# A Nanobody Against a Bacterial HicA Family Toxin: Side Chains at the Interface

The target is a HicA family toxin from a bacterial type II toxin-antitoxin system, and the binder is a nanobody. Each chain is numbered sequentially from its first residue as shown.

Target sequence: MARRFSRKSKDLLKALRRLGYTLHRGRGDHTKVLFIAPCADGSDFKFSFPVDRGEIPEGTFRAMLNQAGGLNEEQLLGALEGTFTETDYRALIASRTRTELLRLTMGRRFRS

Starting nanobody: EVQLVESGGGLVQAGGSLRLSCVASGIILALTATAWYRQPPGNERDWVATIVRSITRYADSVKGRFTVSRDNAKNTLYLQMNSLEPEDTATYYCWDLYAKIWGQGTLVTVSS

Modelled complex:
């Protein structure tokens, strides 16, 4: 049975930092997150998206999971608890092709 | 110092098989992501296969013919190449996705 991740921006940013993301000041009240790691063919893939301050709406949260390369709530909880590490996350990304990652993250490009 | 040393290349007839080895030192292959690449004469290096944890991924051109595997006790990566074709003629390299280190390569020549 899957536990639910708190949709507070503070908790998400803490989890992403533990997974190796860097945080950057964005416009207004949001933080821009950044992570770069090789995917299956050895080429670097860039993960970047804004995180607004406060509670994150469910639909936006689901989009952010995809923007991070297909994370789930259990993995984010694991990041806070130390049971899903940056090394685990890098292995997840390296196990996916560039095409798979583009498919997961393309929604952000078309929405904006 | 991280080193990757390929071996097992040689001359083989079309339809034949060959097994390449990549011995690593200075890194633990079970904890990283590693790949095979190949460089045909006069061409750029092309991705062949990747292994990370228990997950393997292959370029379309080698699916079903090549198998990547890892022996953790020997810290060695293998590439089993079956049903070899003249187009498989290349220098084969192993590459660590995180350390971004190449081996020196091993030449495979497939004759018709």
């Amino acid at each position: 049975m899957a536990r639910r991740f708190s949709r507070k921006s503070k908790d998400l940013l803490k989890a992403l930092r533990r997974l190796g993301y860097t945080l950057h000041r964005g416009r207004g009240d949001h933080t821009k997150v950044l992570f770069i790691a090789p995917c299956a063919d050895g080429s670097d893939f860039k993960f970047s998206f804004p995180v607004d301050r406060g509670e994150i709406p469910e639909g936006t949260f689901r989009a952010m999971l995809n923007q991070a390369g297909g994370l789930n709530e259990e993995q984010l909880l694991g990041a806070l608890e130390g049971t899903f590490t940056e090394t685990d996350y890098r292995a997840l990304i390296a196990s996916r092709t560039r095409t798979e990652l583009l498919r997961l993250t393309m929604g952000r490009r078309f929405r904006s | 110092e991280v080193q990757l040393v390929e071996s097992g290349g040689g001359l083989v007839q079309a339809g034949g098989s060959l097994r390449l080895s990549c011995v690593a030192s200075g890194i633990i292959l079970a904890l990283t992501a590693t790949a095979w690449y190949r460089q045909p004469p006069g061409n750029e290096r092309d991705w062949v296969a990747t292994i990370v944890r228990s997950i393997t991924r292959y370029a379309d051109s080698v699916k079903g013919r090549f198998t990547v595997s890892r022996d953790n006790a020997k810290n060695t990566l293998y590439l089993q190449m079956n049903s070899l074709e003249p187009e498989d003629t290349a220098t084969y390299y192993c590459w660590d996705l995180y350390a971004k280190i190449w081996g020196q390569g091993t030449l495979v020549t497939v004759s018709s």

The structures were modelled and every binding outcome below was computed from those models; nothing was measured.

## 1. Aspartate in place of Arg57

The reference was the starting nanobody. Its Arg57, in CDR2, packed on the target's Ala40, hydrogen-bonded to the backbone of Ser95 and formed a salt bridge with Glu100. The replacement was aspartate.

Once aspartate was adopted, the binder was predicted to bind the target far more loosely, and no reliable placement on the target was found. The likely reason is charge: aspartate is negative, as is Glu100, so attraction would give way to repulsion. The starting design remained the reference.

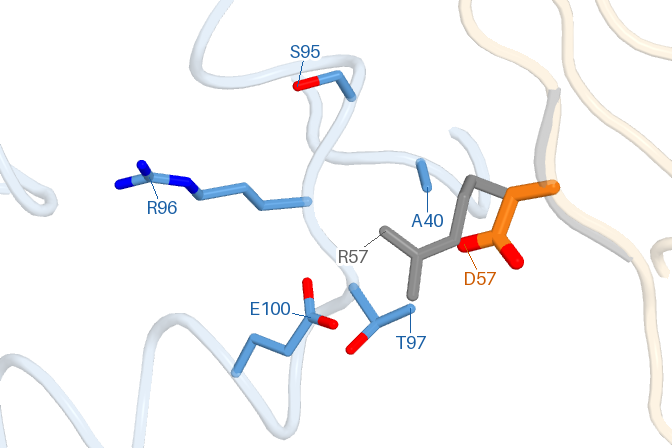
Aspartate in place of Arg57, laid onto the earlier design's pose, with the old side chain in gray, the new one in orange and target residues, including Ala40, Ser95 and Glu100, in blue. Dashes in these pictures mark polar contacts in a single prediction; the text follows the consensus of the predictions, so the two can differ.

## 2. Glycine for Arg53, alanine for Ile55, lysine for Arg57, isoleucine for Lys100

Four replacements came together. In CDR2, Arg53 formed a salt bridge with the target's Asp88 and packed on Ala91, Ile55 packed on Ser95, and Arg57 held Ala40, Ser95 and Glu100. In CDR3, Lys100 formed a salt bridge with Asp44.

Considered together, and relative to the reference, these replacements lowered the predicted affinity by a large margin, leaving no dependable interface. Two of them removed a positive charge that had faced an acidic target residue, which may have contributed, but the set cannot be separated. The starting design stayed the reference.

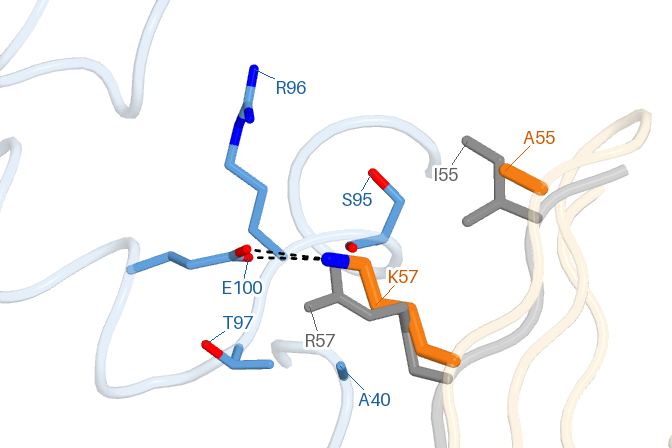
Lysine in place of Arg57 and alanine in place of Ile55, near the target's Ala40, Ser95 and Glu100.

## 3. Glycine for Ala33, isoleucine for Val52, tyrosine for Arg53, serine for Tyr98

Ala33, in CDR1, made only slight contact with the target's Ala94. Val52 packed on Ala91, Ala94 and Ser95, and Arg53 engaged Asp88 and Ala91. In CDR3, Tyr98 packed on Pro38 and Arg90 and hydrogen-bonded to the backbone of Arg90 and Ala91.

Incorporating all four was predicted to reduce affinity greatly, again without a trustworthy pose. Serine is much smaller than tyrosine and has no aromatic ring, so lost packing at position 98 is one plausible cause among several. The reference did not change.

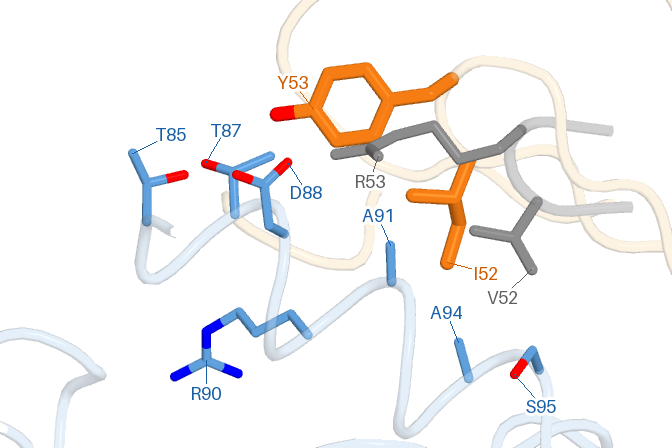
Isoleucine in place of Val52 and tyrosine in place of Arg53, near the target's Asp88, Ala91, Ala94 and Ser95.

## 4. Lysine in place of Arg57

Here lysine replaced Arg57 alone, at the CDR2 position that packed on the target's Ala40, bonded to the backbone of Ser95 and paired with Glu100.

Due to this replacement, the interaction was predicted to be reinforced, and the lysine variant became the new reference. Lys57 kept the salt bridge with Glu100 and packed on both Ala40 and Ser95, though the hydrogen bond to Ser95 was gone. Retaining the positive charge probably mattered most; the contacts do not fully explain why lysine surpassed arginine. By itself, then, lysine does not account for the failure in round 2.

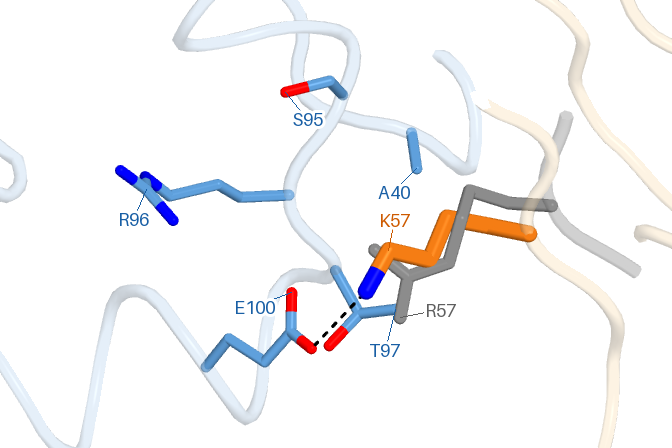
Lysine in place of Arg57, near the target's Ala40, Ser95 and Glu100.

## 5. Serine for Thr50, tyrosine for Ile55, arginine for Lys57, leucine for Tyr98

Thr50, in CDR2, packed on the target's Ala40 and hydrogen-bonded to its backbone. Ile55 packed on Ser95, Lys57 held Ala40, Ser95 and Glu100, and Tyr98 engaged Pro38, Arg90 and Ala91.

Once these four were adopted, the binder was predicted to bind far more loosely, with no convincing pose. Arginine at 57 had supported a modelled interface in the starting design, so it is unlikely to be the whole cause. The other three cannot be told apart. The Lys57 design remained the reference.

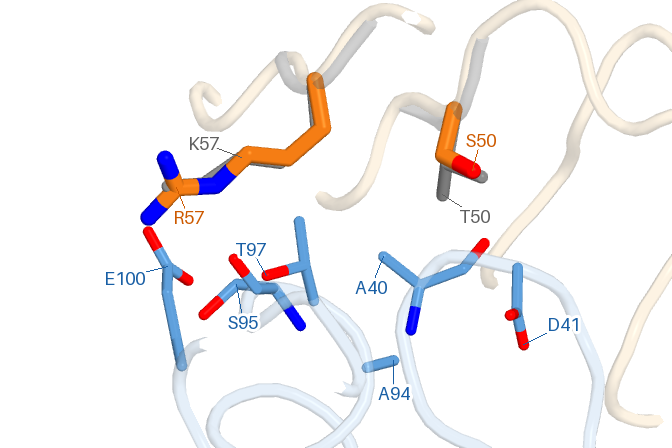
Arginine in place of Lys57 and serine in place of Thr50, laid onto the earlier design's pose, near the target's Ala40, Ser95 and Glu100.

## 6. Tyrosine in place of Arg53

Arg53 paired with the target's Asp88 and packed on Ala91. Tyrosine, the replacement, is aromatic and uncharged.

Relative to the reference, the predicted affinity was plainly lowered. Tyr53 still packed on Ala91, but the salt bridge with Asp88 was absent. Loss of the positive charge is the likely reason. The reference was kept.

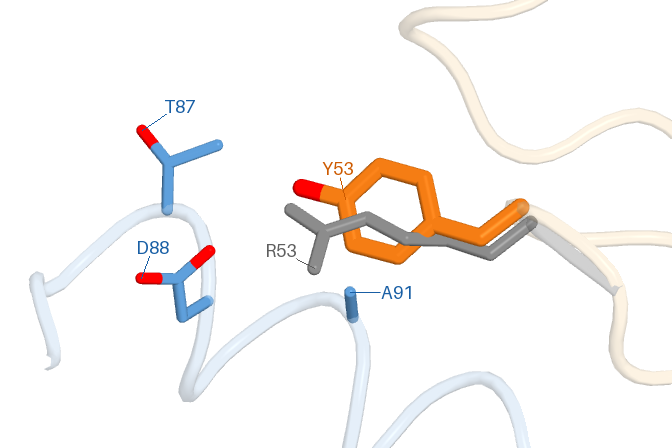
Tyrosine in place of Arg53, near the target's Thr87, Asp88 and Ala91.

## 7. Leucine for Val52, glycine for Arg53, valine for Ile55, glutamate for Leu97

Val52 packed on the target's Ala91, Ala94 and Ser95; Arg53 paired with Asp88 and packed on Ala91; Ile55 packed on Ser95. Leu97, in CDR3, packed on Pro38 and Gly42.

Incorporating this set was predicted to reduce affinity greatly, and no firm pose emerged. Glycine removed the charge facing Asp88, while glutamate put a charge where a hydrophobic side chain had packed. Either could have hurt, but the round does not isolate them. The reference stood.

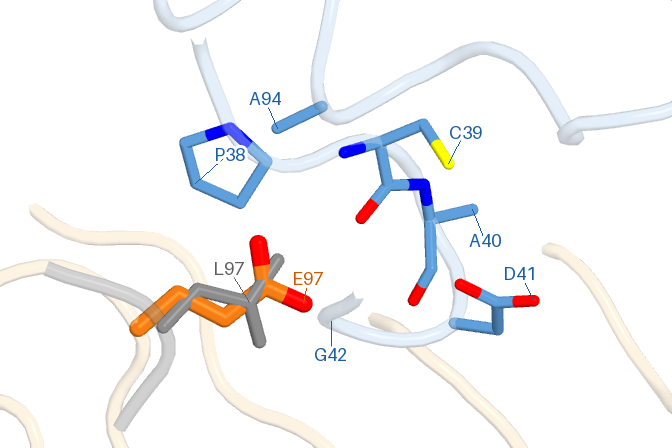
Glutamate in place of Leu97, laid onto the earlier design's pose, near the target's Pro38 and Gly42.

## 8. Tyrosine in place of Lys57

Lys57 packed on the target's Ala40 and Ser95 and formed a salt bridge with Glu100. Tyrosine offered a bulkier, aromatic and uncharged side chain.

Due to this replacement, the interaction was predicted to be severely undermined, with no credible placement of the binder. Tyrosine cannot form a salt bridge with Glu100, which probably explains at least part of the loss. Lys57 stayed in the reference.

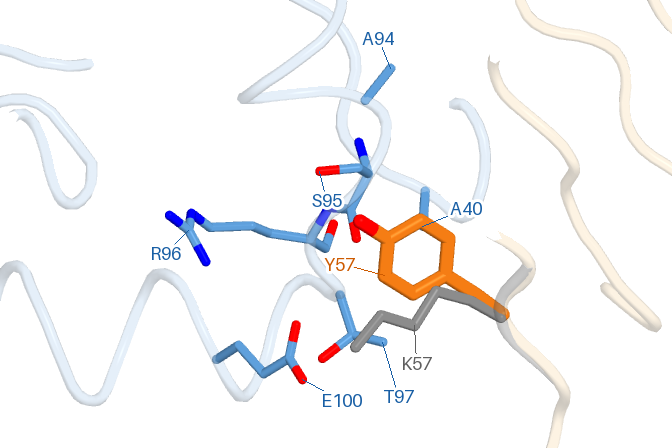
Tyrosine in place of Lys57, laid onto the earlier design's pose, near the target's Ala40, Ser95 and Glu100.

## 9. Alanine in place of Tyr98

Tyr98 packed on the target's Pro38 and Arg90 and hydrogen-bonded to the backbone of Arg90 and Ala91. Alanine replaced it.

Once alanine was adopted, the binder was predicted to bind more loosely, a plain loss. Ala98 made no lasting contact, and the salt bridge between the binder's Lys100 and the target's Asp44 also disappeared. Alanine is probably too small to replace the tyrosine's contacts. The reference was unchanged.

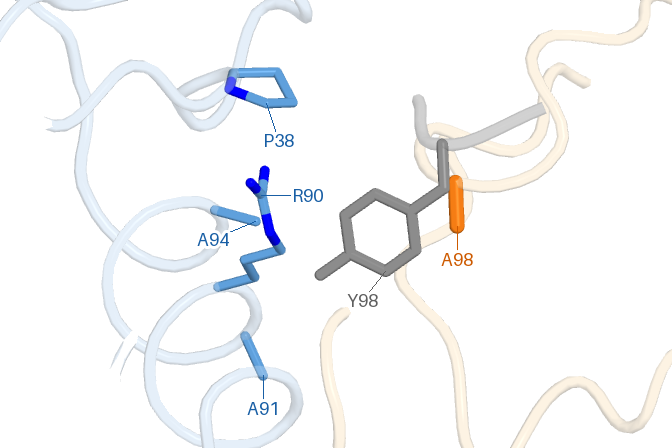
Alanine in place of Tyr98, near the target's Pro38, Arg90 and Ala91.

## 10. Threonine in place of Arg53

Threonine, small and uncharged, replaced Arg53, the partner of the target's Asp88 and a neighbor of Ala91.

Relative to the reference, the predicted affinity was lowered by a large margin. Thr53 held no stable contact, and Tyr98 lost its hydrogen bond to the backbone of Arg90. Threonine lacks both the charge and the size of arginine, the likely reason for the loss. Arg53 was retained.

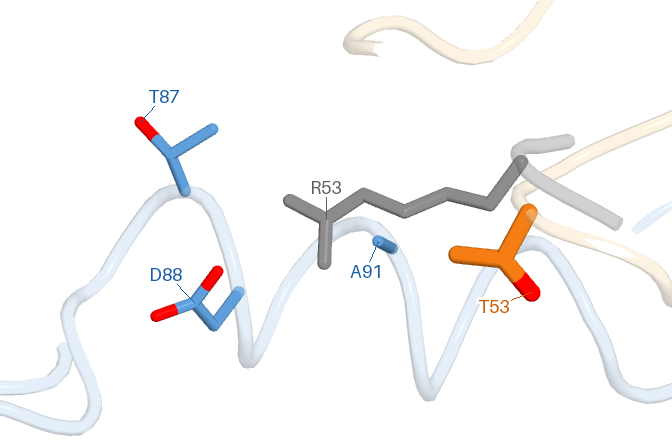
Threonine in place of Arg53, near the target's Thr87, Asp88 and Ala91.

## 11. Phenylalanine in place of Arg53

The same position next received phenylalanine, large and hydrophobic, in place of the arginine that met the target's Asp88 and Ala91.

Incorporating it was predicted to reduce affinity greatly, and the model gave no reliable pose. Phenylalanine has bulk but no charge to offer Asp88, which likely counted against it. The reference remained the Lys57 design.

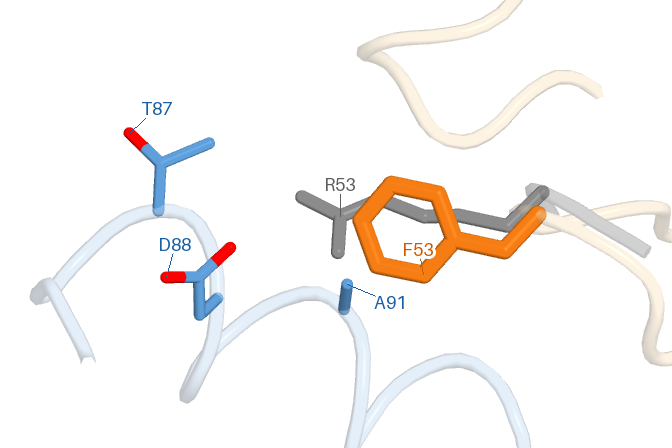
Phenylalanine in place of Arg53, near the target's Thr87, Asp88 and Ala91.

## 12. Tryptophan in place of Tyr98

Tyr98 packed on the target's Pro38 and Arg90 and bonded to the backbone of Arg90 and Ala91. Its replacement was tryptophan, a larger aromatic residue.

Due to tryptophan, the interaction was predicted to be reinforced, and this variant became the new reference. Trp98 packed on Pro38, Thr87, Arg90 and Ala91, while the backbone hydrogen bonds were lost. Broader packing by the larger ring system probably outweighed them.

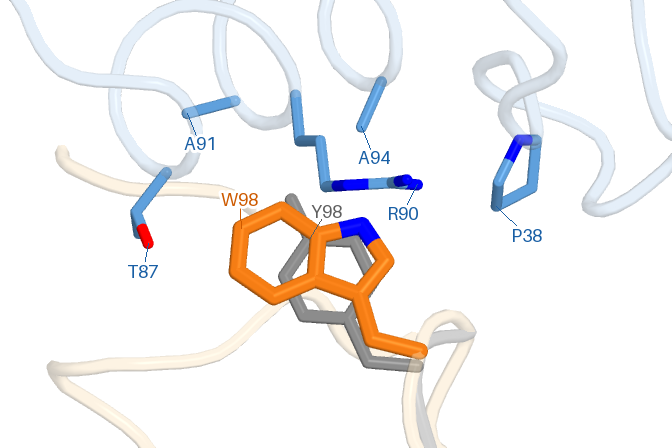
Tryptophan in place of Tyr98, near the target's Pro38, Thr87, Arg90 and Ala91.

## 13. Valine in place of Ile55

Ile55 packed on the target's Ser95. Valine is slightly smaller and also hydrophobic.

Once valine was adopted, the binder was predicted to bind about as before. Val55 still packed on Ser95, consistent with the similar chemistry of the two residues. The reference kept Ile55.

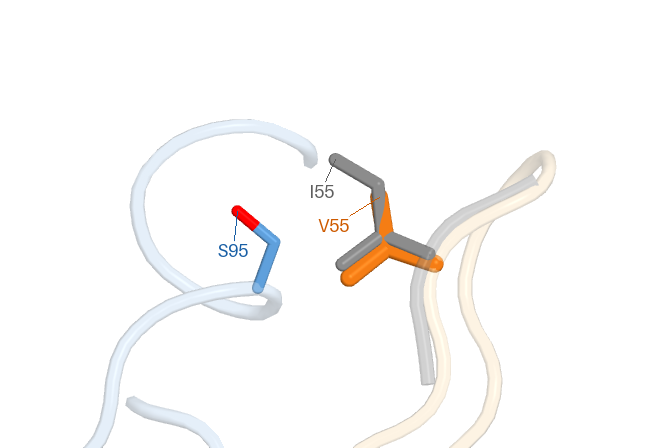
Valine in place of Ile55, near the target's Ser95.

## 14. Aspartate for Leu31, valine for Ile55, threonine for Leu97, leucine for Trp98

Leu31, in CDR1, had no steady contact. Ile55 packed on the target's Ser95, Leu97 on Pro38 and Gly42, and Trp98 on Pro38, Thr87, Arg90 and Ala91.

Relative to the reference, the combination lowered the predicted affinity greatly, and no dependable pose survived. Valine had been neutral alone, so suspicion falls on the others. Losing the aromatic ring at 98 and a hydrophobic side chain at 97 are plausible causes, not separated here. The Trp98 design remained the reference.

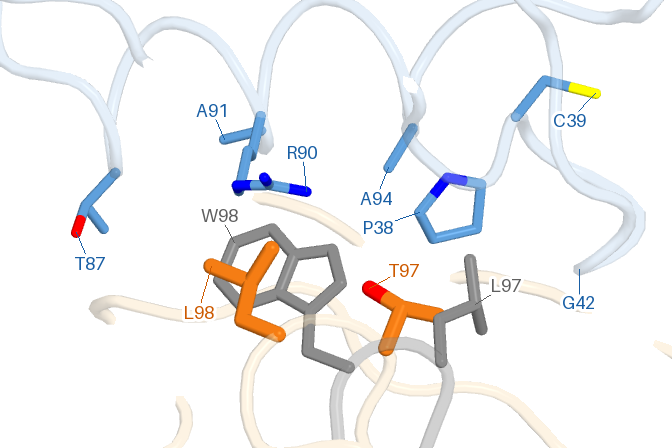
Leucine in place of Trp98 and threonine in place of Leu97, near the target's Pro38, Gly42, Arg90 and Ala91.

## 15. Alanine in place of Leu97

Leu97 packed on the target's Pro38 and Gly42. Alanine, also nonpolar but much smaller, replaced it alone.

Incorporating alanine was predicted to reduce affinity greatly, with no trustworthy interface. The smaller side chain probably could not supply enough hydrophobic contact. Leu97 was kept in the reference.

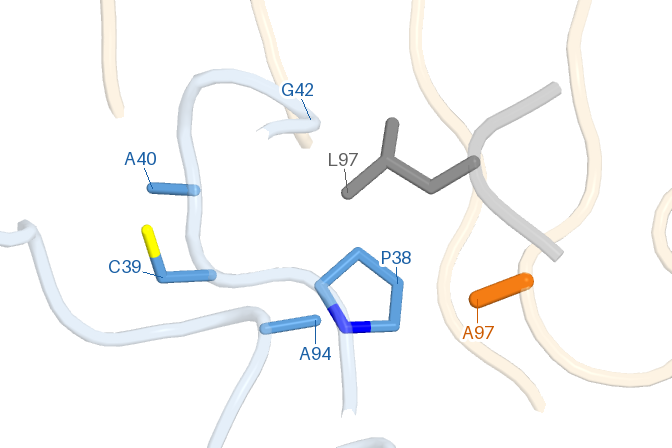
Alanine in place of Leu97, laid near the target's Pro38 and Gly42.

## 16. Threonine in place of Ser54

Ser54, in CDR2, had no steady contact with the target. Threonine is similarly polar and slightly larger.

Due to this replacement, the interaction was predicted to be essentially undisturbed. Thr54 made no steady contact either, which fits the result. The reference kept Ser54.

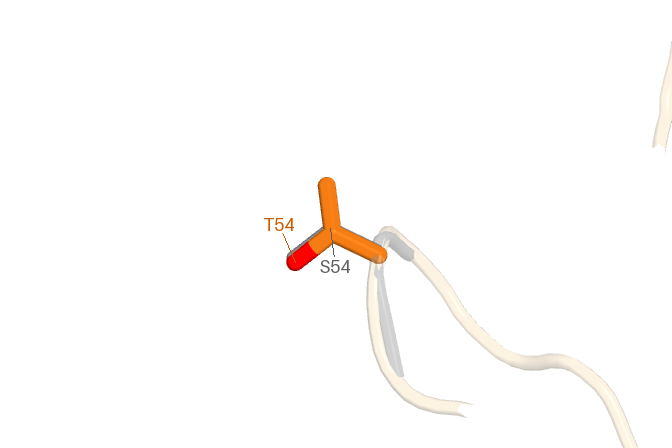
Threonine in place of Ser54, with no target residue close enough to be drawn.

## 17. Threonine for Ile28, glutamate for Leu31, valine for Ile55, serine for Trp95

Ile28 and Leu31, both in CDR1, had no steady contact. Ile55 packed on the target's Ser95, and Trp95, in CDR3, made only marginal contact with Gly42.

Once these four were adopted, the binder was predicted to bind more tightly, and the set was carried forward as the new reference. Val55 kept its packing on Ser95, the other three new residues made no steady contact, and Leu97 lost its packing on Pro38. The contacts therefore do not explain the gain. Valine alone had been neutral, but the other replacements were not tested singly.

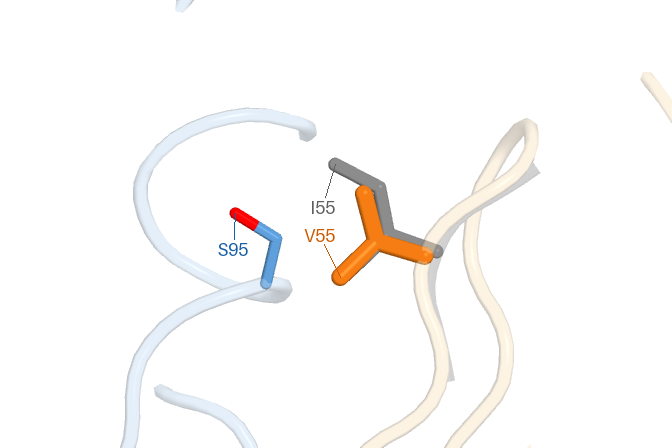
Valine in place of Ile55, near the target's Ser95.

## The final design

The last reference was also the best design overall, with a predicted improvement over the start that was large. It carried Thr28, Glu31, Val55, Lys57, Ser95 and Trp98.

Final nanobody: EVQLVESGGGLVQAGGSLRLSCVASGITLAETATAWYRQPPGNERDWVATIVRSVTKYADSVKGRFTVSRDNAKNTLYLQMNSLEPEDTATYYCSDLWAKIWGQGTLVTVSS

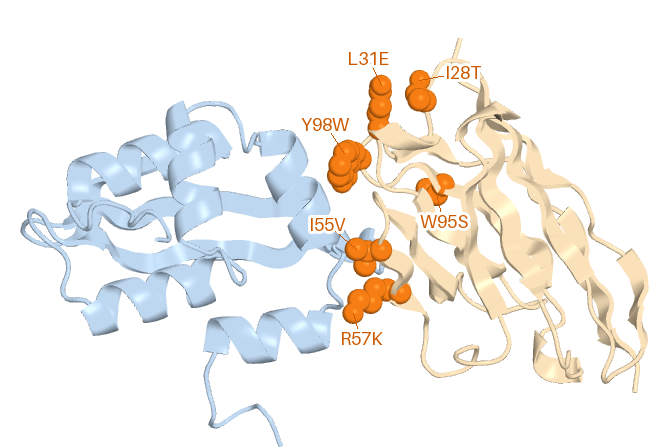
The whole final complex, with the target in pale blue, the binder in pale orange and the side chains that differ from the start as orange spheres.

## What this target wants from a binder

The predictions favor positive charge at two CDR2 positions. Position 57 faces the target's Glu100: lysine was preferred to arginine, while aspartate and tyrosine each failed alone. Position 53 faces Asp88, and arginine was best there; tyrosine, threonine and phenylalanine all weakened predicted binding, so bulk alone was not enough.

In CDR3, the predictions favor a large aromatic residue at 98, over Pro38, Thr87, Arg90 and Ala91. Tryptophan surpassed tyrosine, and alanine was worse. Serine and leucine appeared only in failed combinations, so their own effects are uncertain. Leucine suits position 97, where alanine failed alone; glutamate and threonine were tried only in groups.

Position 55 accepts isoleucine or valine against Ser95, and position 54 tolerates serine or threonine. Thr50 and Val52 kept their contacts with the target throughout the successful designs, as did the framework residues Tyr37 and Trp47, but none was tested singly. Lys100 is less certain: its salt bridge with Asp44 was absent from the final modelled interface.

What to avoid, then, is negative charge facing Glu100, loss of positive charge facing Asp88, and small side chains at 97 or 98. Polar replacements at 28, 31 and 95 accompanied a predicted gain, but which of them helped remains open.